Affinity maturation of a nanobody against TauB, one design at a time

The surface that this nanobody covers is a mostly greasy patch built from loops, with a few helix and strand residues at its edges. A tryptophan sits near its middle, with leucine, proline and phenylalanine side chains around it. Polar and charged groups lie close by, as does loop backbone that can hydrogen bond. A binder here has to cover the greasy part while giving the polar groups suitable partners.

The target is the taurine import ATP-binding protein TauB from Shigella flexneri, the subunit that powers a taurine importer by using ATP. The binder is a nanobody, a single antibody domain that makes its contacts mainly through three loops, CDR1, CDR2 and CDR3. Every structure and every change in binding described here is computed, not measured in a lab.

Target sequence: MLQISHLYADYGGKPALEDINLTLESGELLVVLGPSGCGKTTLLNLIAGFVPYQHGSIQLAGKRIEGPGAERGVVFQNEGLLPWRNVQDNVAFGLQLAGIEKMQRLEIAHQMLKKVGLEGAEKRYIWQLSDGQRQRVGIARALAANPQLLLLDEPFGALDAFTRDQMQTLLLKLWQETGKQVLLITHDIEEAVFMATELVLLSSGPGRVLERLRLNFARRFVAGESSRSIKSDPQFIAMREYVLSRVFEQREAFS

Starting nanobody sequence: QVQLQESGGGLVQAGGSLRLSCAASGYTYSINFMGWYRQAPGKEREFVAAILWDGSTEYADSVKGRFTISRDNAKNTVYLQMNSLKPEDTAVYYCAAELRSSSSRLYWGQGTQVTVSS

Residues are numbered sequentially along each chain, not by an antibody scheme. In the starting model, the nanobody's Phe33, Phe47, Ala50, Leu52 and Glu58 all touch the target's Trp84. Tyr29 and the CDR3 residues Arg100 and Ser102 hold neighboring parts of the surface. This is the current lead, and each design below is compared with the lead of its moment. The changes come before the outcome, so there is time to guess.

One design combines Tyr29Trp in CDR1 with Asp54Gly in CDR2. Tyr29 packs against the target's Tyr11, Asn45 and Val51, while Asp54 makes only slight contact with Leu97. The pair is predicted to destabilize the complex, and the lead stays as it was. Neither new residue is placed reliably by the model. Tryptophan's larger ring system may be hard to fit where tyrosine sat, but the two changes were not separated.

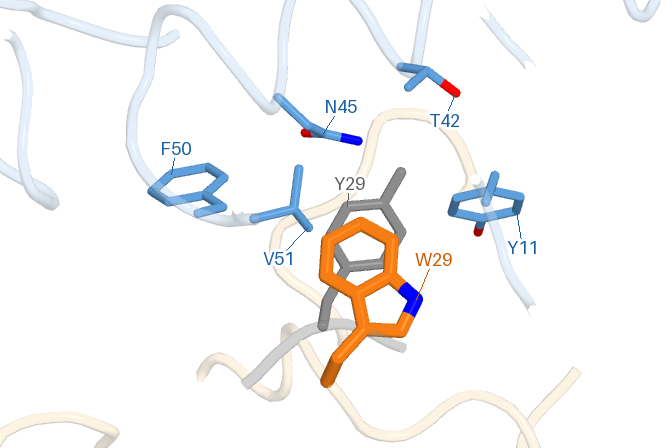
Close-up of Tyr29Trp, with the old side chain gray, the new one orange and the target's Tyr11, Thr42, Asn45, Phe50 and Val51 blue. Each close-up shows one of several predicted models, with close polar atoms joined by dashes; the text counts only contacts that most of the models share.

Leu52Phe alters the middle of CDR2. Leu52 lies against the target's Trp84 and Phe93, two large aromatic residues. With phenylalanine there, predicted affinity decreases sharply, so Leu52 remains. The model gives no dependable position for the new ring. Phenylalanine is also hydrophobic, so loss of greasy character is unlikely to be the problem; its greater size and rigid ring are the likelier cause.

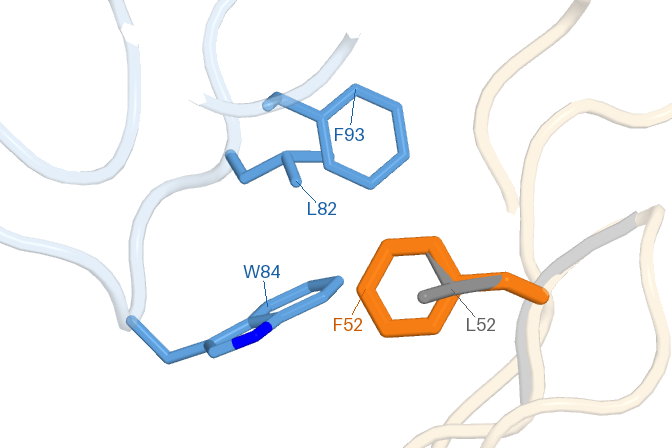
Close-up of Leu52Phe, the variant laid onto the earlier design's pose, with the target's Leu82, Trp84 and Phe93.

Arg100Lys swaps one positively charged CDR3 residue for another. Arg100 packs on the target's Phe50 and Pro68, so its contacts here are with greasy side chains rather than an acid. The design is predicted to bind more weakly, and arginine is kept. Lysine's contacts cannot be read with confidence. Since the charge is unchanged, the loss probably reflects arginine's broader, flatter end group, which can cover more of an aromatic or proline surface.

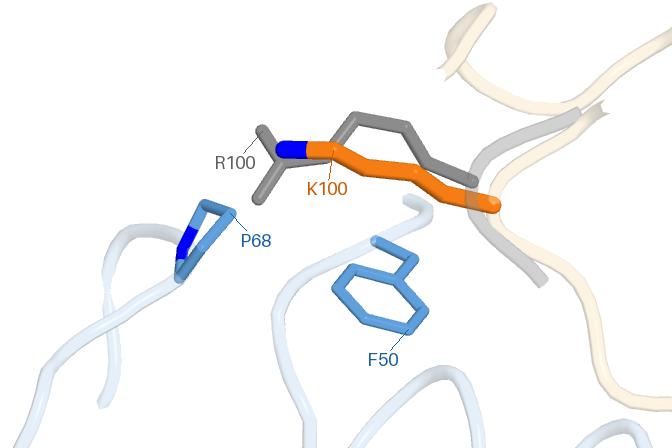
Close-up of Arg100Lys, the variant laid onto the earlier design's pose, with the target's Phe50 and Pro68.

Glu58Thr falls at the end of CDR2. Glu58 does several jobs at once: it hydrogen bonds to the target's Trp84, packs against that same residue, and forms a salt bridge with Arg85. The change is predicted to destabilize the complex strongly, and Glu58 stays. Threonine's new contacts are unclear, but it is uncharged and so cannot form a salt bridge with Arg85, which is the likely reason for the loss.

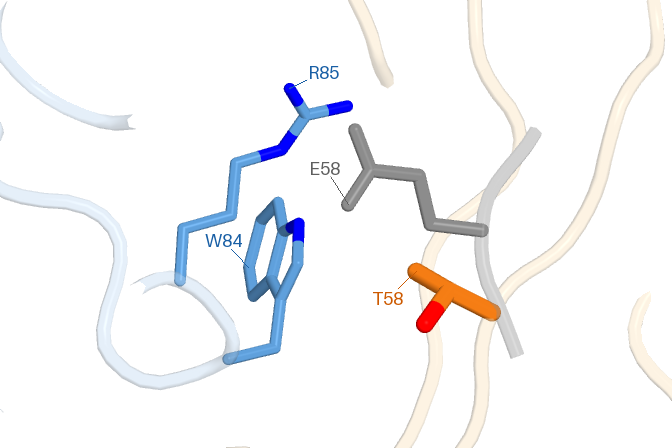
Close-up of Glu58Thr, with the target's Trp84 and Arg85.

Another design joins Tyr29His in CDR1 to Glu98Gly in CDR3. Tyr29 still packs on the target's Tyr11, Asn45 and Val51, and Glu98 only grazes Gly80 and Leu81. Together the changes are expected to reduce affinity, and neither is carried forward. The model does not settle where the new residues lie. Glycine has no side chain and could leave CDR3 more flexible, though the histidine may be responsible instead.

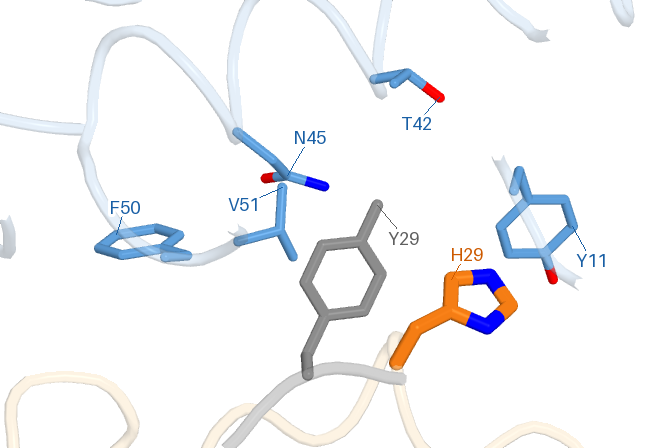
Close-up of Tyr29His, with the target's Tyr11, Thr42, Asn45, Phe50 and Val51.

Phe33Tyr adds a single hydroxyl group to a CDR1 ring. Phe33 packs on the target's Leu82, Pro83 and Trp84, in the greasy part of the surface. Predicted binding is reduced, and phenylalanine remains in the lead. No trustworthy contacts are available for the tyrosine. The ring itself is retained, so the added polar group, poorly matched to these hydrophobic neighbors, is the probable cause.

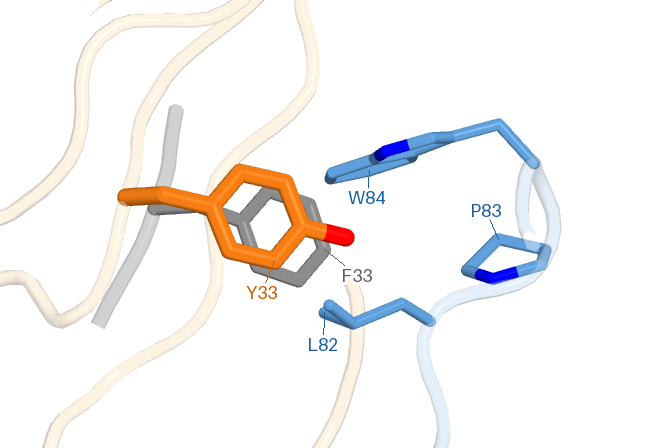
Close-up of Phe33Tyr, with the target's Leu82, Pro83 and Trp84.

The next pair is Glu58Pro in CDR2 and Ser102Asn in CDR3. Glu58 has the hydrogen bond to Trp84 and the salt bridge with Arg85 described above. Ser102 is also busy: its backbone hydrogen bonds to the target's Asn45 and to the backbone of Gln77, while its side chain hydrogen bonds to Asn45 and Asp153 and packs on Asp153. This design is predicted to bind more weakly, and the lead does not change. The new contacts are uncertain. Proline, like threonine, lacks the negative charge that pairs with Arg85, which may account for much of the loss, but the share due to asparagine is unknown.

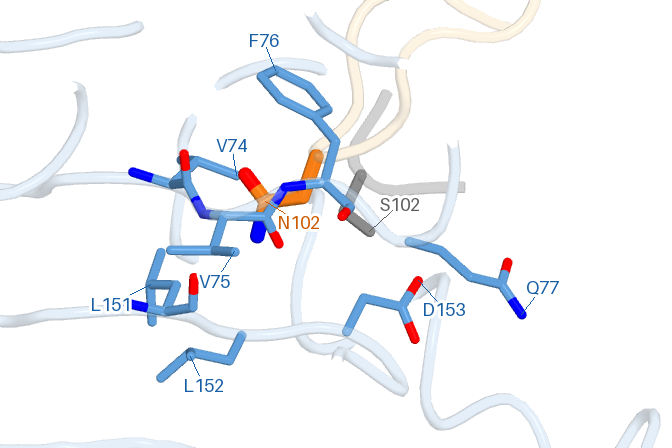
Close-up of Ser102Asn, the variant laid onto the earlier design's pose, with the target's Val74, Val75, Phe76, Gln77, Leu151, Leu152 and Asp153.

Ala50Ile in CDR2 comes together with Arg105Ser in CDR3. Ala50 is a small residue packed on the target's Trp84, whereas Arg105 has only a marginal contact with Asn78. Predicted affinity decreases greatly, and both original residues stay. The model does not show how the replacements sit. Isoleucine is much larger than alanine and may crowd Trp84, although the pair cannot assign the blame.

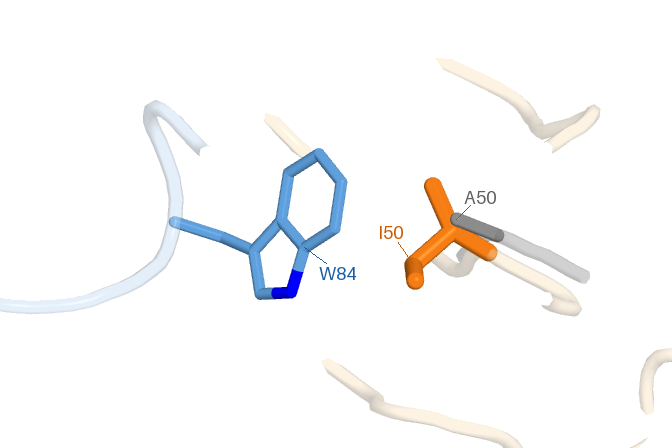
Close-up of Ala50Ile, with the target's Trp84.

Phe33Asn and Arg100Lys are tried together. Phe33 covers the target's Leu82, Pro83 and Trp84, and Arg100 covers Phe50 and Pro68. The combination is predicted to destabilize the complex, leaving the lead untouched. Its contacts are not resolved. Arg100Lys was already unfavorable alone; asparagine, small and polar, would also be a poor replacement for an aromatic ring on a greasy surface.

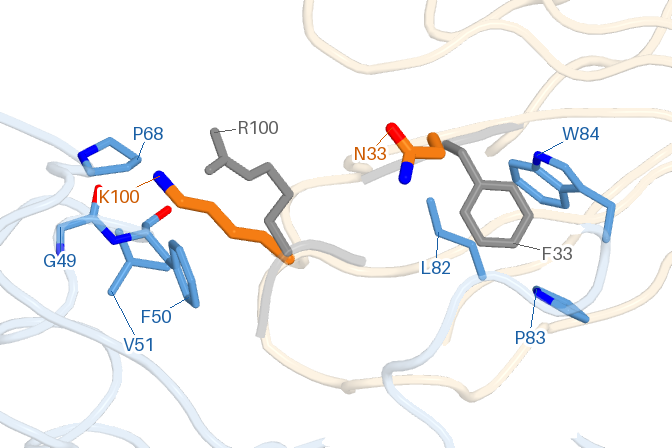
Close-up of Phe33Asn and Arg100Lys, the variant laid onto the earlier design's pose, with the target's Gly49, Phe50, Val51, Pro68, Leu82, Pro83 and Trp84.

Glu98Arg reverses the charge at the start of CDR3. Glu98 has little to do in the lead, making only slight contact with the target's Gly80 and Leu81. With arginine, the design is predicted to bind more tightly, and it becomes the current lead. Arg98's side chain now hydrogen bonds to the backbone of Gly80 and Leu81 and packs on Gly80. The likely gain is that a long, polar side chain finds partners that glutamate did not.

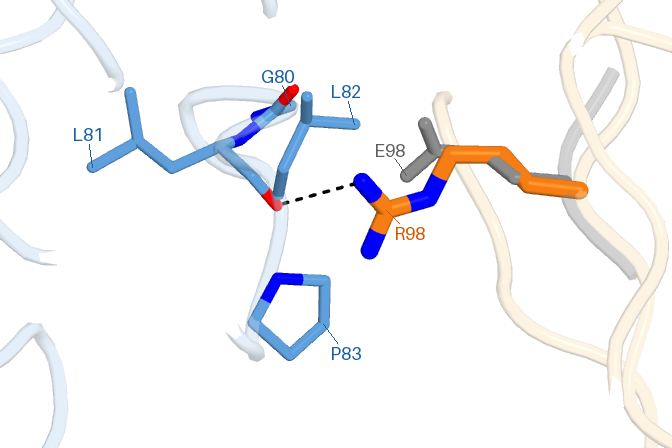
Close-up of Glu98Arg, with the target's Gly80, Leu81, Leu82 and Pro83.

Built on that lead, another design carries Tyr29Lys and Ser102Gly. Tyr29 packs on the target's Tyr11, Asn45 and Val51 and now also hydrogen bonds to Asn45. Ser102 keeps its hydrogen bonds to Asn45, Gln77 and Asp153. Predicted binding is improved, and both changes are carried forward beside Arg98. Lys29 retains only the packing on Tyr11, while the backbone of Gly102 hydrogen bonds to Gln77 and Asn78. The whole pose shifts: Asn32 gains contact with Gly80, Leu52 with Leu82 and Trp53 with Phe50, while Phe33 loses Leu82 and Arg98 loses its contacts with Gly80. Glycine's small size may let CDR3 settle differently, but the contacts do not show which change matters.

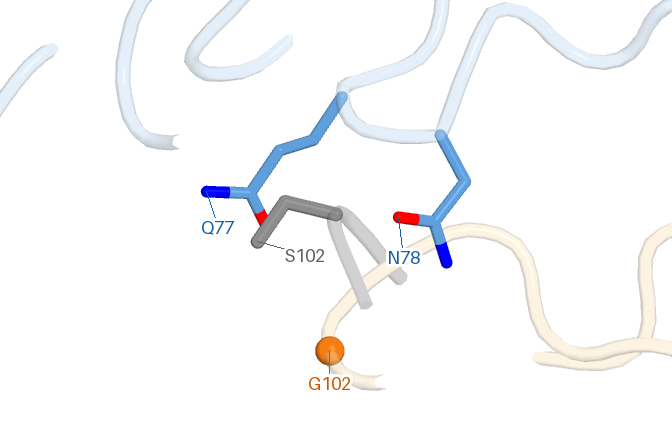
Close-up of Ser102Gly, the old binder laid onto the new pose, with the target's Gln77 and Asn78.

Phe33Leu and Arg98Lys are then combined. In this lead, Phe33 packs on the target's Pro83 and Trp84, and Arg98's side chain hydrogen bonds to the backbone of Leu81. The pair is predicted to bind much more weakly, so Phe33 and Arg98 remain. Neither replacement has a reliable modelled position. Leucine is greasy but not aromatic, and may cover Trp84 less well than phenylalanine; the effect of lysine cannot be separated here.

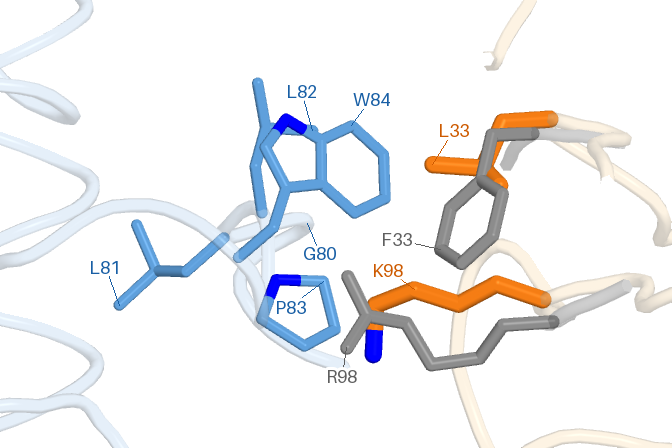
Close-up of Arg98Lys and Phe33Leu, the variant laid onto the earlier design's pose, with the target's Gly80, Leu81, Leu82, Pro83 and Trp84.

Asn32Thr in CDR1 is paired with Ser103Phe in CDR3. Asn32 packs on the target's Gly80, and the backbone of Ser103 hydrogen bonds to Asn78. The design is expected to reduce affinity severely, and the lead stands. The new contacts are too uncertain to interpret. A bulky phenylalanine in place of small Ser103 could disturb a loop that binds through its backbone, but the threonine may contribute too.

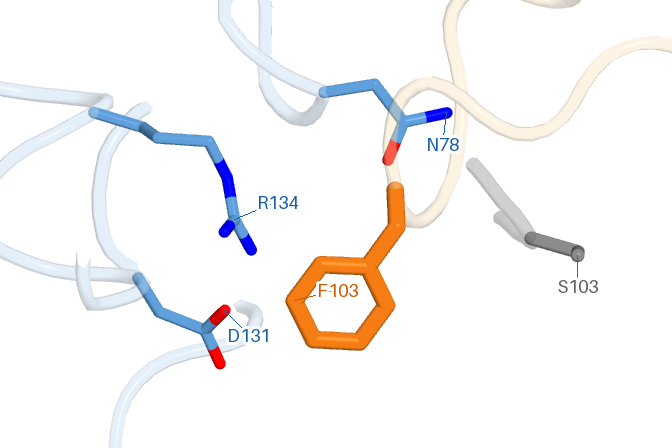
Close-up of Ser103Phe, the variant laid onto the earlier design's pose, with the target's Asn78, Asp131 and Arg134.

Glu58Asp and Arg98Lys are joined in a further design. Glu58 hydrogen bonds to the target's Trp84, packs on Trp84 and Arg85, and forms a salt bridge with Arg85. Arg98 again holds the backbone of Leu81. This pair is predicted to stabilize the complex greatly, and both changes enter the lead. Asp58 keeps the hydrogen bond and the salt bridge, and packs on Trp84 and Phe93. Lys98 forms a salt bridge with the target's Glu79. Nearby, Phe33 regains Leu82 and Trp53 gains Val74, while Asn32 loses Gly80 and Trp53 loses Arg141. Opposite charges now meet at both positions, a plausible reason for the gain, though its division between them is unknown.

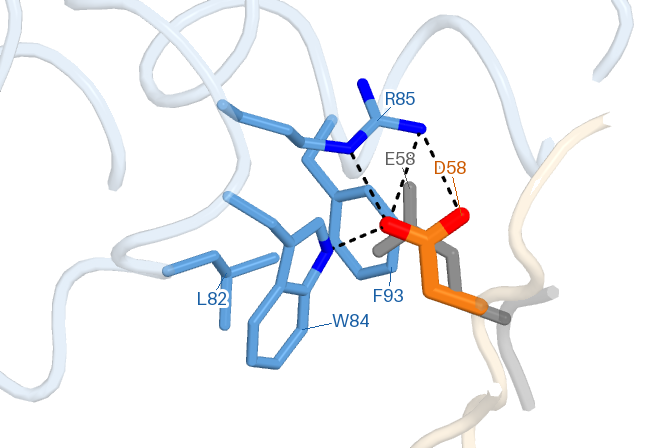
Close-up of Glu58Asp, with the target's Leu82, Trp84, Arg85 and Phe93.

That last design is the overall best. It carries Tyr29Lys, Glu58Asp, Glu98Lys and Ser102Gly, and is predicted to bind far more tightly than the starting nanobody.

Best nanobody sequence: QVQLQESGGGLVQAGGSLRLSCAASGYTKSINFMGWYRQAPGKEREFVAAILWDGSTDYADSVKGRFTISRDNAKNTVYLQMNSLKPEDTAVYYCAAKLRSGSSRLYWGQGTQVTVSS

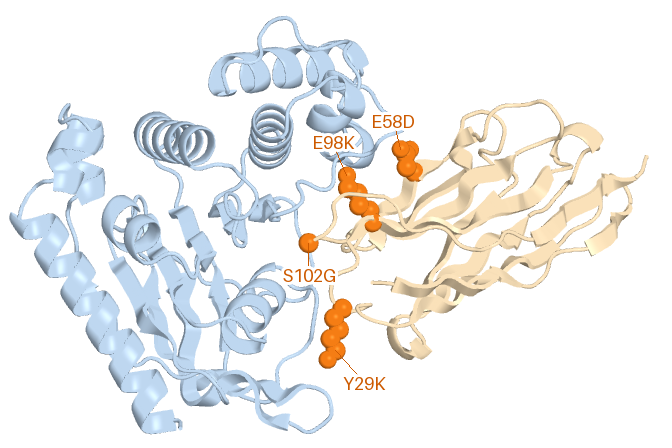
The whole complex of the best design, with the target pale blue, the nanobody pale orange and the side chains that differ from the start shown as orange spheres.

For this target, the predictions favor a greasy center with charged contacts around it. Trp84 is the anchor, touched by Phe33, Phe47, Ala50 and Asp58. Position 33 favors phenylalanine: tyrosine did worse alone, and asparagine and leucine did worse in pairs. Position 52 favors leucine over the bulkier phenylalanine. Position 50 probably favors a small residue, though isoleucine was tried only alongside another change.

Position 58 favors an acid that can pair with Arg85. Threonine and proline, which have no charge, came with losses, while aspartate was part of the strongest gain. At position 98, a positive charge looks useful: arginine helped alone, and lysine reaches Glu79 in the best design. Lysine also appeared in a much weaker design with Phe33Leu, so its value may depend on keeping Phe33.

In CDR3, Arg100 is favored over lysine, and in the best design it packs on Phe76 and hydrogen bonds to Asn45. Residues 99 to 103 hold Gln77 and Asn78 largely through their backbones, which suggests keeping side chains small at 102 and 103. Glycine at 102 and lysine at 29 came in together, so neither has proven its worth alone. The changes to avoid are those that remove the acid at 58, put polar groups against the greasy center, or add bulk where the fit is already close.